# Tuning a nanobody against a PemK/MazF family toxin

The nanobody covered a mixed surface on its target, a PemK/MazF family toxin from a type II toxin-antitoxin system of Pseudomonadota. A loop rich in proline and phenylalanine lay beside several positively charged side chains, some hydrophobic strand residues and a bit of helix. All structures and binding verdicts here came from computation, and none from experiment.

Target sequence: MFERGDLLLIPFPFSDLSATKKRPVLVLTRPDAYGDFIALAVTSRPQTDHGIALAATDLVQGSLPLASWIRTDRAVILNASLVVKGFGRASERVIASALARLCAYVEQGGPEAQPSSSS

Starting nanobody: QVKLEESGGGLVQAGRSLRLSCAASEHLSSLDAVGWFRQAPGKERESVAVIDNLADEISYADSVKGRFTISRDNAKKTLYLQMNSLKPEDTAVYYCAAGRYSRSSLISWGQGTQVTVSS

Folding the sequences together gives this model.
Amino acid sequence: MFERGDLLLIPFPFSDLSATKKRPVLVLTRPDAYGDFIALAVTSRPQTDHGIALAATDLVQGSLPLASWIRTDRAVILNASLVVKGFGRASERVIASALARLCAYVEQGGPEAQPSSSS
Amino acid sequence: QVKLEESGGGLVQAGRSLRLSCAASEHLSSLDAVGWFRQAPGKERESVAVIDNLADEISYADSVKGRFTISRDNAKKTLYLQMNSLKPEDTAVYYCAAGRYSRSSLISWGQGTQVTVSS
Repeated sequence: MFERGDLLLIPFPFSDLSATKKRPVLVLTRPDAYGDFIALAVTSRPQTDHGIALAATDLVQGSLPLASWIRTDRAVILNASLVVKGFGRASERVIASALARLCAYVEQGGPEAQPSSSS
Repeated sequence: QVKLEESGGGLVQAGRSLRLSCAASEHLSSLDAVGWFRQAPGKERESVAVIDNLADEISYADSVKGRFTISRDNAKKTLYLQMNSLKPEDTAVYYCAAGRYSRSSLISWGQGTQVTVSS
């Protein structure tokens, strides 16, 4: 079974229509009794406000083919039955950083609550 | 379940442009993935352009890269496809779609809008 810090591949929502695109995710919790767990997406899109750039040395196992970021402002609940495979593991430093940034985001109540120009 | 309704299709000469719209019953940012698919006569439905909200990524089919642009207006609950430099090979029924990672086999579809590109 998998646990916090593991890197998994899950199918993209539309993958049953065409070639199977898979999304790497960083596990935050082990699965509960129903198989549900919490994860963060790993993306090749640079994240400026709420993300962690992921260098090759940040993985103690496995690799990613593209420059990657962990998003730390959007957690997702997934079921273990969706997991295609585990392919790696983040370093303890990256795991701690991802948790700290997500928790800070939650503690402040999301993005800053002040008037701003439309995005 | 989100409801989707496409508009903007029609007959257009090769080299010209069209913009498709998809009205949604809820804000597009609340969905995990939204996109445009197309189906030409006698062919399987294929992905054209997709926004992955979980990963903050946009993907295009190779055949449309540089010519088509997907975008959204969350306030208007509308997804767009700007189609430039249209070719006869782009002739198809175009569908708007929405999905979630937790429900990858449960996709919401629009009714489709016909795009016909004459040479």

Residues are numbered sequentially along each chain, with no antibody numbering scheme. Every swap was made in the nanobody, and each trial was built on and compared with the best design so far, called the baseline.

## Trial 1: p.Ser105Arg

Ser105, in CDR3, only grazed target Asp16. With p.Ser105Arg, computed binding went up, and this became the baseline.

The arginine made just light contact with target Pro11 and Asp16, while the nanobody's Arg103 gained a hydrogen bond to target Ser81. A long, positive side chain plausibly suited the neighborhood of an aspartate, although this model showed no salt bridge between them.

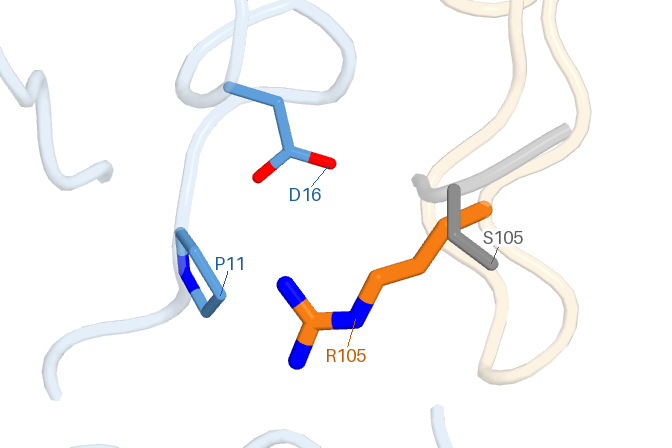
The p.Ser105Arg swap near target Pro11 and Asp16, with the old side chain gray, the new one orange and target residues blue, as in all close-ups. Only one of the repeated predictions is pictured each time, with dashes for its possible hydrogen bonds; some don't hold up in repeat predictions, and the text doesn't count them.

## Trial 2: p.Ala33Ile, p.Val34Trp, p.Ser102Tyr, p.Ile107Phe

In CDR1, Ala33 packed against target Phe12, Pro13 and Phe14, and Val34 brushed Phe14. In CDR3, Ser102 brushed target Leu82, and Ile107 rested on Phe14 and Leu17. With all four enlarged, the variant was predicted to bind more weakly and was dropped.

Tyr102 reached target Asp36, Ile77 and Leu78, and Ile33 kept the alanine's partners. However, Trp34 had no lasting contact, Phe107 traded target Leu17 for Pro13, and the nanobody's Tyr101 lost target Pro11 and Leu78. The added bulk may have displaced useful packing.

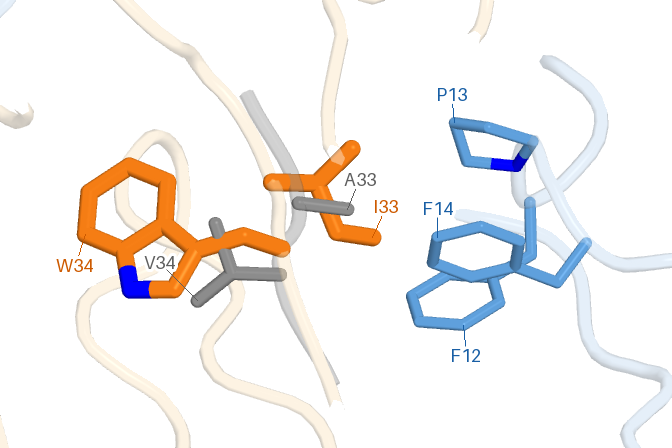
The p.Ala33Ile and p.Val34Trp swaps with target Phe12, Pro13 and Phe14.

## Trial 3: p.Ser29Arg, p.Leu31Met, p.Ile58Leu, p.Gly99Pro

Ser29 in CDR1 had a backbone hydrogen bond to target Arg74, which Leu31 grazed. Ile58 in CDR2 had no steady partner, and Gly99 in CDR3 skimmed target Pro13 and Phe14. Computed binding fell sharply, so the baseline stayed.

Pro99 packed on that target pair, but Arg29 lost the hydrogen bond, and neither Met31 nor Leu58 held a contact. Like charges near target Arg74 or a constrained CDR3 backbone could have been responsible.

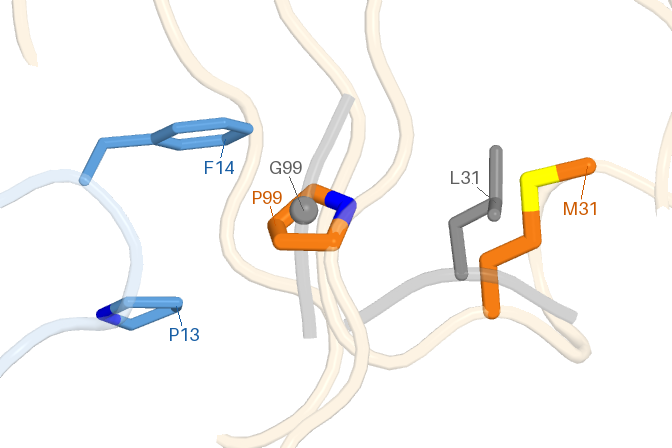
The p.Gly99Pro and p.Leu31Met swaps with target Pro13 and Phe14.

## Trial 4: p.Val50Ile, p.Ala55Pro, p.Arg100His, p.Tyr101Phe

In CDR2, Val50 sat against target Phe12 and Phe14, while Ala55 touched Arg23 and made a backbone hydrogen bond to Thr43. In CDR3, Arg100 grazed target Pro13, and Tyr101 spanned Ile10 through Pro13, Arg23 and Leu78. This variant was predicted to bind more tightly, and all four swaps entered the baseline.

Ile50 and His100 kept their predecessors' partners. Pro55 made a backbone hydrogen bond to target Arg71, and Phe101 settled on Leu78 and Leu82. New salt bridges joined the nanobody's Asp32 to target Arg23 and its Asp52 to target Lys21, although Ser29 and Asn53 each lost a backbone hydrogen bond. A stiffer CDR2 and better charge pairing may have helped, but no single swap could be credited.

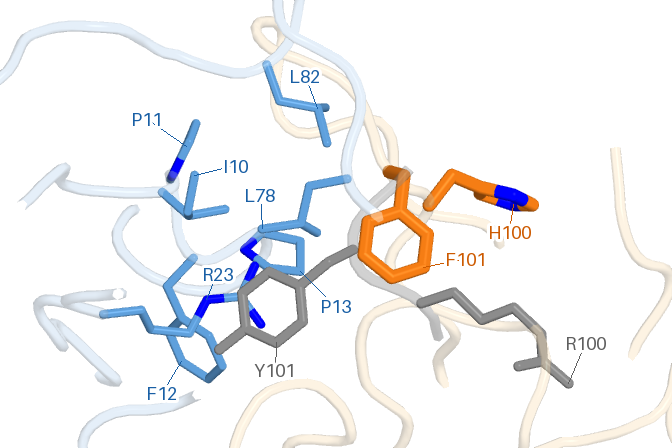
The p.Tyr101Phe and p.Arg100His swaps with target Ile10 through Pro13, Arg23, Leu78 and Leu82.

## Trial 5: p.Ile50Val, p.Asp56Glu, p.Ile58Thr, p.Arg105Ser

Ile50 lay against target Phe12 and Phe14, Asp56 touched Arg74, and the backbone of Ile58 hydrogen-bonded to Arg45. Arg105 now packed on target Pro13 and formed a salt bridge with Asp16. The four swaps sent computed binding far down and were discarded.

No reliable pose emerged. Serine could not have kept that salt bridge, but the other swaps may have mattered as much.

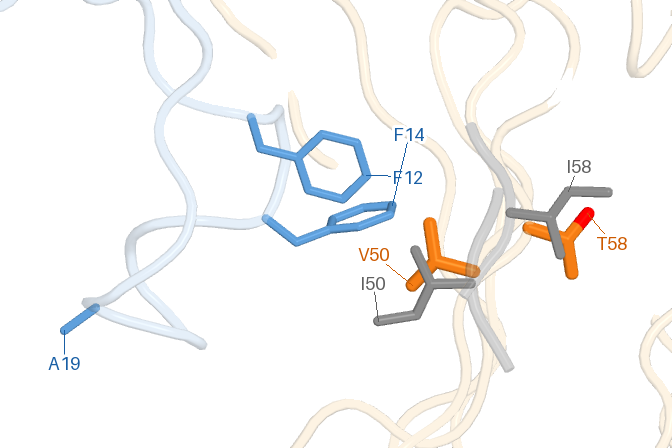
The p.Ile50Val and p.Ile58Thr swaps with target Phe12, Phe14 and Ala19.

## Trial 6: p.Asp52Arg

Asp52, in CDR2, formed salt bridges with target Lys21 and Arg23 and also touched Phe12. Reversing its charge gave much weaker predicted binding, and the aspartate stayed.

The variant could not be placed with confidence. Arginine probably turned two attractions into repulsions, besides needing more room.

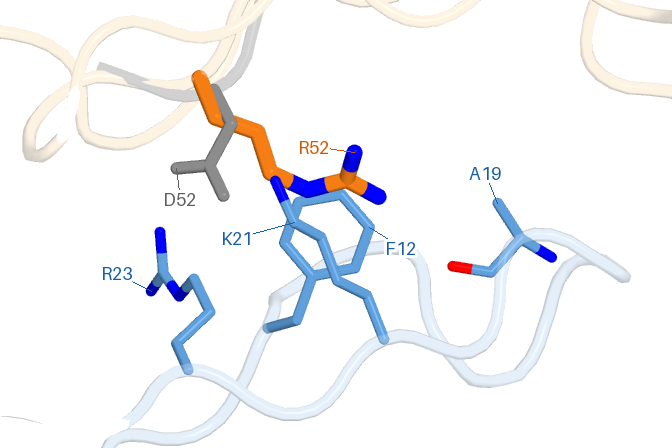
The p.Asp52Arg variant laid onto the baseline pose, with target Phe12, Ala19, Lys21 and Arg23.

## Trial 7: p.Pro55Thr

Pro55 met the target through its backbone hydrogen bond to Arg71. With threonine there, computed binding dropped steeply, and proline was retained.

Thr55 bonded to and packed against target Thr43 instead. Some contacts appeared nearby, but the nanobody's Leu54 lost target Leu78 and its Asp56 lost target Arg74. Proline's ring restricts the backbone, so it may have been positioning these neighbors.

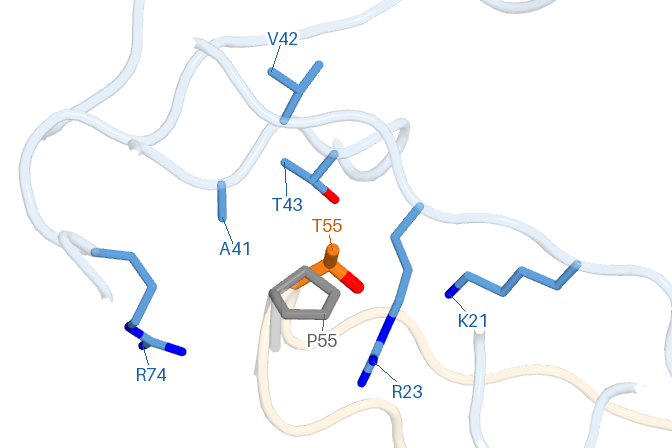
The p.Pro55Thr swap with target Lys21, Arg23, Ala41 through Thr43 and Arg74.

## Trial 8: p.Pro55Ile

Here a branched hydrocarbon side chain replaced the same proline, whose backbone bonded to target Arg71. The variant was predicted to bind far more weakly and was set aside.

The pose shifted, leaving Ile55 only grazing target Arg45 and Arg71. The salt bridges from nanobody Asp32 to target Arg23 and from Asp52 to target Lys21 disappeared. Hydrophobicity evidently could not substitute for proline's shape.

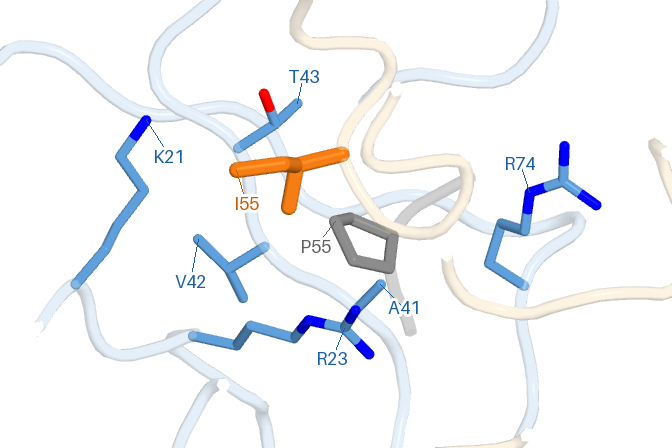
The p.Pro55Ile swap with target Lys21, Arg23, Ala41 through Thr43 and Arg74.

## Trial 9: p.Asp32Asn, p.Pro55Ile, p.Ala97Leu, p.Arg103Lys

Asp32 touched target Pro13 and paired with Arg23, and Pro55 bonded to Arg71. In CDR3, Ala97 met target Phe14, and Arg103 lay on Ser81 and Leu82. Computed binding went down heavily, leaving the baseline unchanged.

There was no trustworthy pose. Isoleucine at 55 had already been costly alone, and neutralizing Asp32 may have added to the damage.

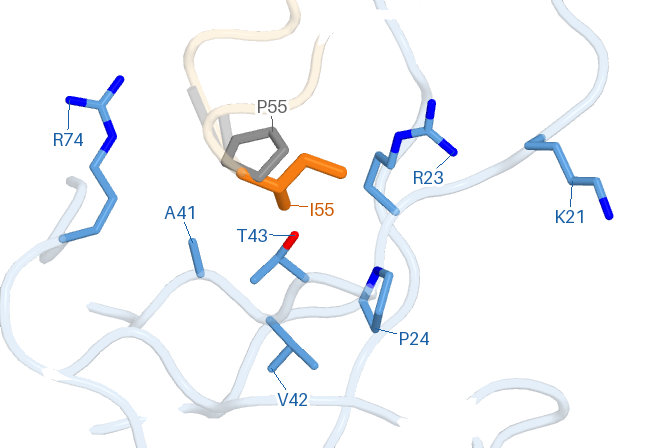
The p.Pro55Ile swap with target Lys21, Arg23, Pro24, Ala41 through Thr43 and Arg74.

## Trial 10: p.Pro55Asp

This swap put a negative charge in place of Pro55, the backbone partner of target Arg71. Predicted binding was much weaker, so it was not kept.

Asp55 formed a salt bridge with target Lys21 and touched Thr43. As with threonine, though, nanobody Leu54 and Asp56 let go of target Leu78 and Arg74. Loop geometry seemed to count for more than an extra ion pair.

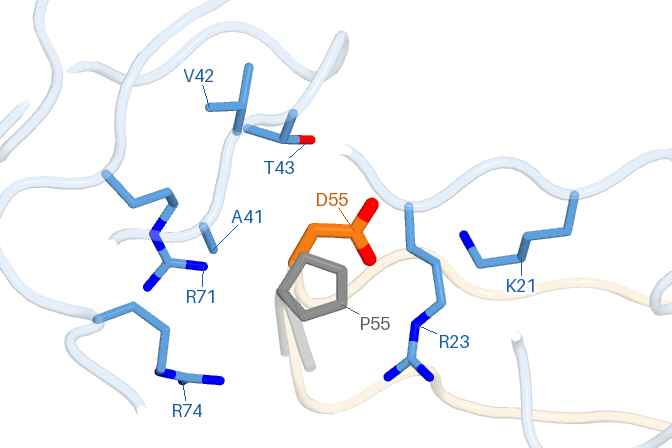
The p.Pro55Asp swap with target Lys21, Arg23, Ala41 through Thr43, Arg71 and Arg74.

## Trial 11: p.Ile50Val, p.Pro55Ser, p.Arg105Ser, p.Ile107Val

Ile50 covered target Phe12 and Phe14, Pro55 bonded to Arg71, Arg105 engaged Pro13 and Asp16, and Ile107 covered Phe14 and Leu17. Together the swaps cut computed binding severely, and none was adopted.

Val50 kept both partners, but Val107 lost target Leu17 and Ser105 had no steady contact. Ser55 bonded to target Thr43 and Arg71, yet its neighbors again lost target Leu78 and Arg74. The Arg71 bond by itself apparently was not enough.

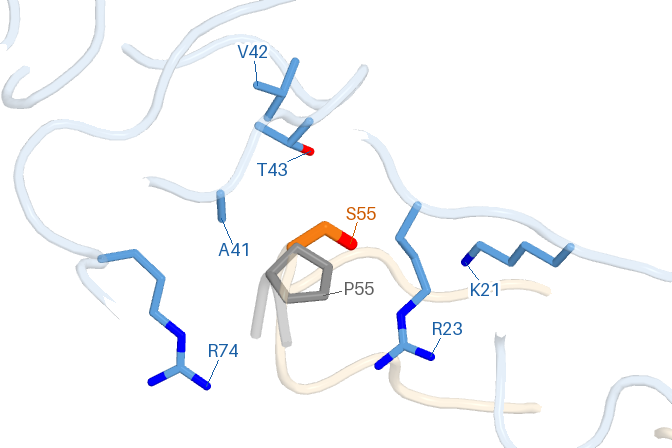
The p.Pro55Ser swap with target Lys21, Arg23, Ala41 through Thr43 and Arg74.

## Trial 12: p.Gly99Ser

Gly99 made only faint contact with target Pro13 and Phe14. Serine there was predicted to bind more weakly, and glycine stayed.

Ser99 packed on both residues, but nanobody Asp32 lost target Pro13, Leu54 lost target Leu78, and Pro55 traded its bond to target Arg71 for packing on Thr43. Even a small side chain may have nudged the whole binder out of position.

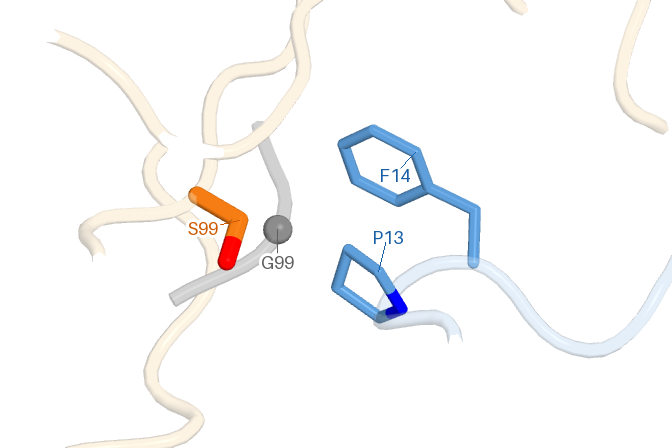
The p.Gly99Ser swap with target Pro13 and Phe14.

## Trial 13: p.Gly35Phe, p.Pro55Arg, p.Asp56Gly, p.Ser102Asp

Gly35 in CDR1 skimmed target Phe14, Pro55 and Asp56 met Arg71 and Arg74 respectively, and Ser102 brushed Pro11 and Leu82. Computed binding plunged, and the set was rejected.

No dependable pose was found. The CDR2 swaps added positive charge facing a basic surface and probably loosened the loop, while Phe35 may have lacked room.

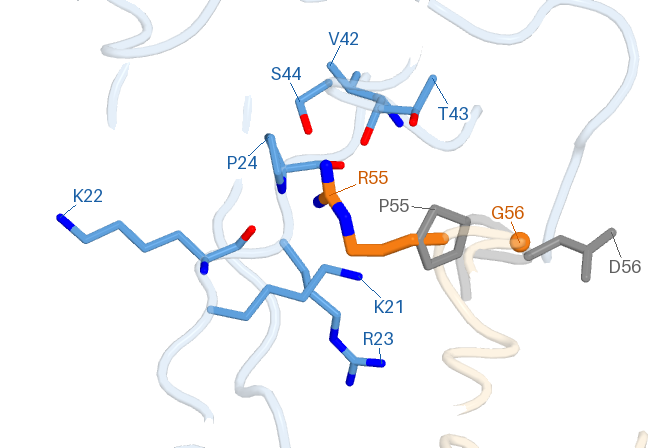
The p.Pro55Arg and p.Asp56Gly swaps laid onto the baseline pose, with target Lys21 through Pro24 and Val42 through Ser44.

## Trial 14: p.Asp56Glu

Asp56 rested against target Arg74, and glutamate kept its charge while adding one methylene group. The variant was predicted to bind much more weakly and was dropped.

With no convincing pose, contacts could not explain so large an effect. Side-chain length or aspartate's fit in a turn may have mattered. This swap alone could have accounted for the result of trial 5.

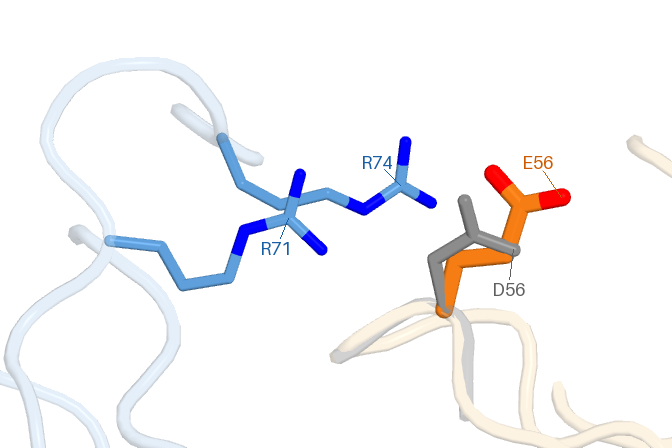
The p.Asp56Glu variant laid onto the baseline pose, with target Arg71 and Arg74.

## Trial 15: p.Asp52Gly, p.Ser59Thr, p.Phe101Leu, p.Ser102Ile

Asp52 paired with target Lys21 and Arg23, while Ser59 in CDR2 had no regular partner. Phe101 packed on target Leu78 and Leu82, and Ser102 grazed Pro11 and Leu82. A large fall in computed binding left the baseline in place.

The pose was uncertain. Removing the carboxylate at 52 was a likely cause, consistent with trial 6, though it was not isolated here.

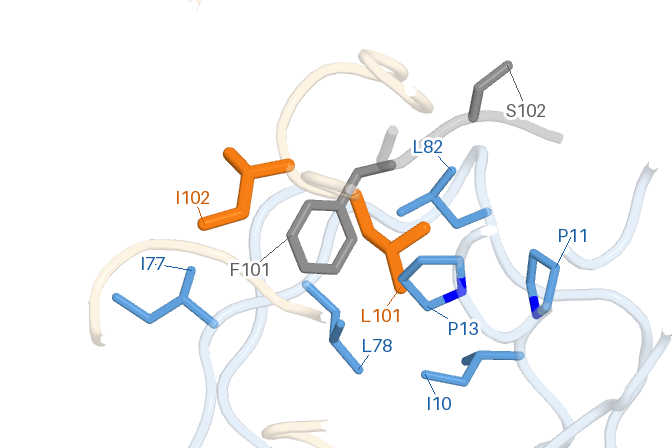
The p.Phe101Leu and p.Ser102Ile swaps with target Ile10, Pro11, Pro13, Ile77, Leu78 and Leu82.

## Trial 16: p.Leu54Asp, p.Pro55Trp, p.Asp56Glu, p.Ile107Tyr

Leu54 nestled against target Ile10, Arg23 and Leu78, with its backbone bonded to Arg74. Pro55 met target Arg71, Asp56 met Arg74, and Ile107 lay on Phe14 and Leu17. Predicted binding became far weaker, and nothing was carried forward.

The complex could not be modelled reliably. Glu56 had been damaging alone, and Asp54 would have put a charge against hydrophobic side chains.

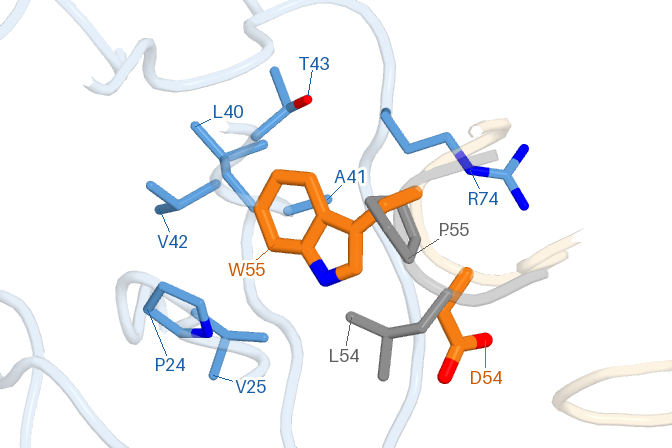
The p.Leu54Asp and p.Pro55Trp swaps laid onto the baseline pose, with target Pro24, Val25, Leu40 through Thr43 and Arg74.

## Trial 17: p.Ala33Ile, p.Ala98Trp, p.Gly99Ile, p.Arg105Tyr

Ala33 packed on target Phe14, which Ala98 and Gly99 lightly touched, and Arg105 engaged Pro13 and Asp16. Computed binding went down sharply, so the baseline held.

No clear pose resulted. Three small residues had grown around one target ring, suggesting crowding, and tyrosine could not supply the salt bridge.

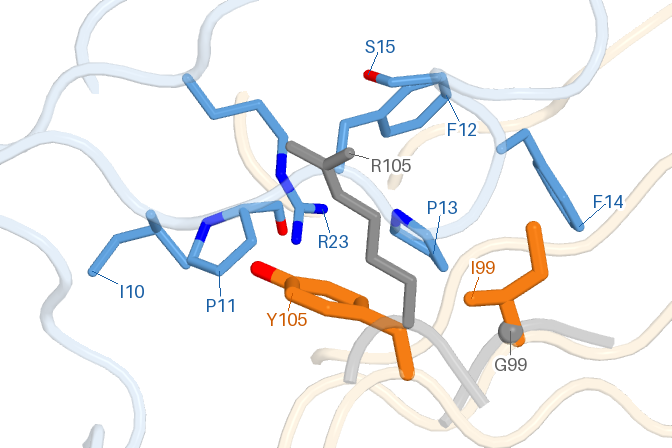
The p.Arg105Tyr and p.Gly99Ile swaps laid onto the baseline pose, with target Ile10 through Ser15 and Arg23.

## Trial 18: p.Gly99Tyr

An aromatic ring replaced Gly99, which skimmed target Pro13 and Phe14. This variant was predicted to bind far more weakly and was discarded.

It had no credible pose. Tyrosine cost more than serine had, which fitted a tight space, although glycine's backbone freedom may also have mattered.

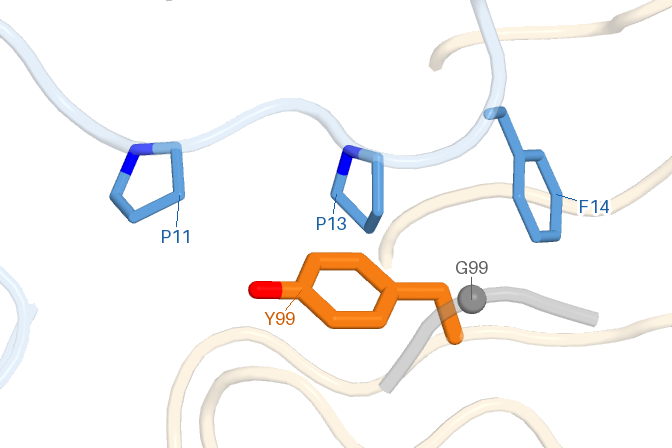
The p.Gly99Tyr swap with target Pro11, Pro13 and Phe14.

## Trial 19: p.Gly35Trp, p.Ala98Thr, p.Arg105Lys, p.Leu106Phe

Gly35 and Ala98 brushed target Phe14, Leu106 brushed Pro13, and Arg105 held Pro13 and Asp16. Computed binding dropped a long way, and the baseline remained.

The model gave no firm pose. Lysine preserved the charge at 105, so added bulk, especially Trp35, was a plausible but untested explanation.

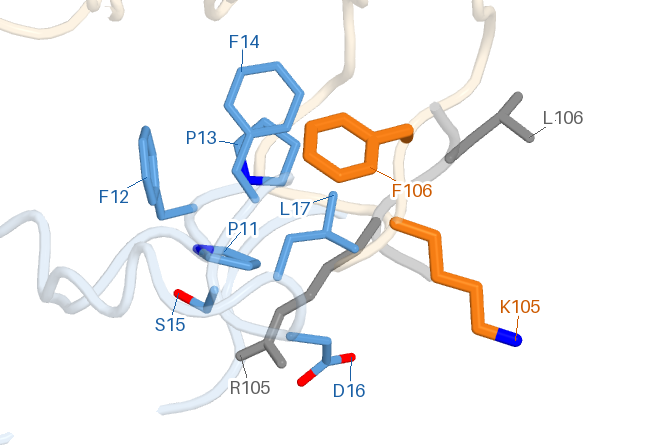
The p.Arg105Lys and p.Leu106Phe swaps laid onto the baseline pose, with target Pro11 through Leu17.

## The best design

The best design came from trial 4 and carried p.Val50Ile, p.Ala55Pro, p.Arg100His, p.Tyr101Phe and p.Ser105Arg. It was predicted to bind much more tightly than the starting nanobody, with a confidently modelled interface.

Final sequence: QVKLEESGGGLVQAGRSLRLSCAASEHLSSLDAVGWFRQAPGKERESVAIIDNLPDEISYADSVKGRFTISRDNAKKTLYLQMNSLKPEDTAVYYCAAGHFSRSRLISWGQGTQVTVSS

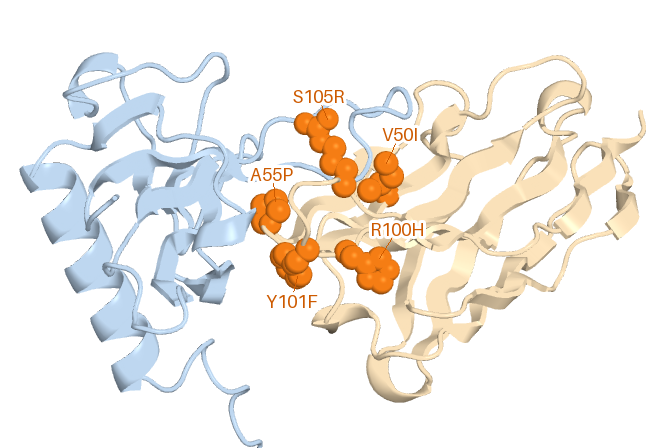
The final complex, with the target pale blue, the nanobody pale orange and side chains that differ from the start as orange spheres.

## What this target wants from a binder

The predictions favored a close hydrophobic fit around the target's Phe12, Pro13, Phe14 and Leu17, supplied by nanobody Ala33, Ile50, Ala97 and Ile107 and by framework Phe37 and Trp109. Nanobody Leu54 and Phe101 shared target Leu78, and Arg103 lay against the helix at target Ser81 and Leu82.

They also favored complementary charges: nanobody Asp32, Asp52 and Glu57 facing target Lys21 and Arg23, and Arg105 near target Asp16. In CDR2, they preferred proline at 55 and aspartate at 56, with backbone hydrogen bonds from the loop to target Arg45, Arg71 and Arg74.

The clearest things to avoid, each predicted to weaken binding as a single swap, were arginine at nanobody position 52, threonine, isoleucine or aspartate at 55, glutamate at 56, and serine or tyrosine at 99. Enlarging the other small residues around target Phe14 also looked unfavorable, although that evidence came only from combined swaps.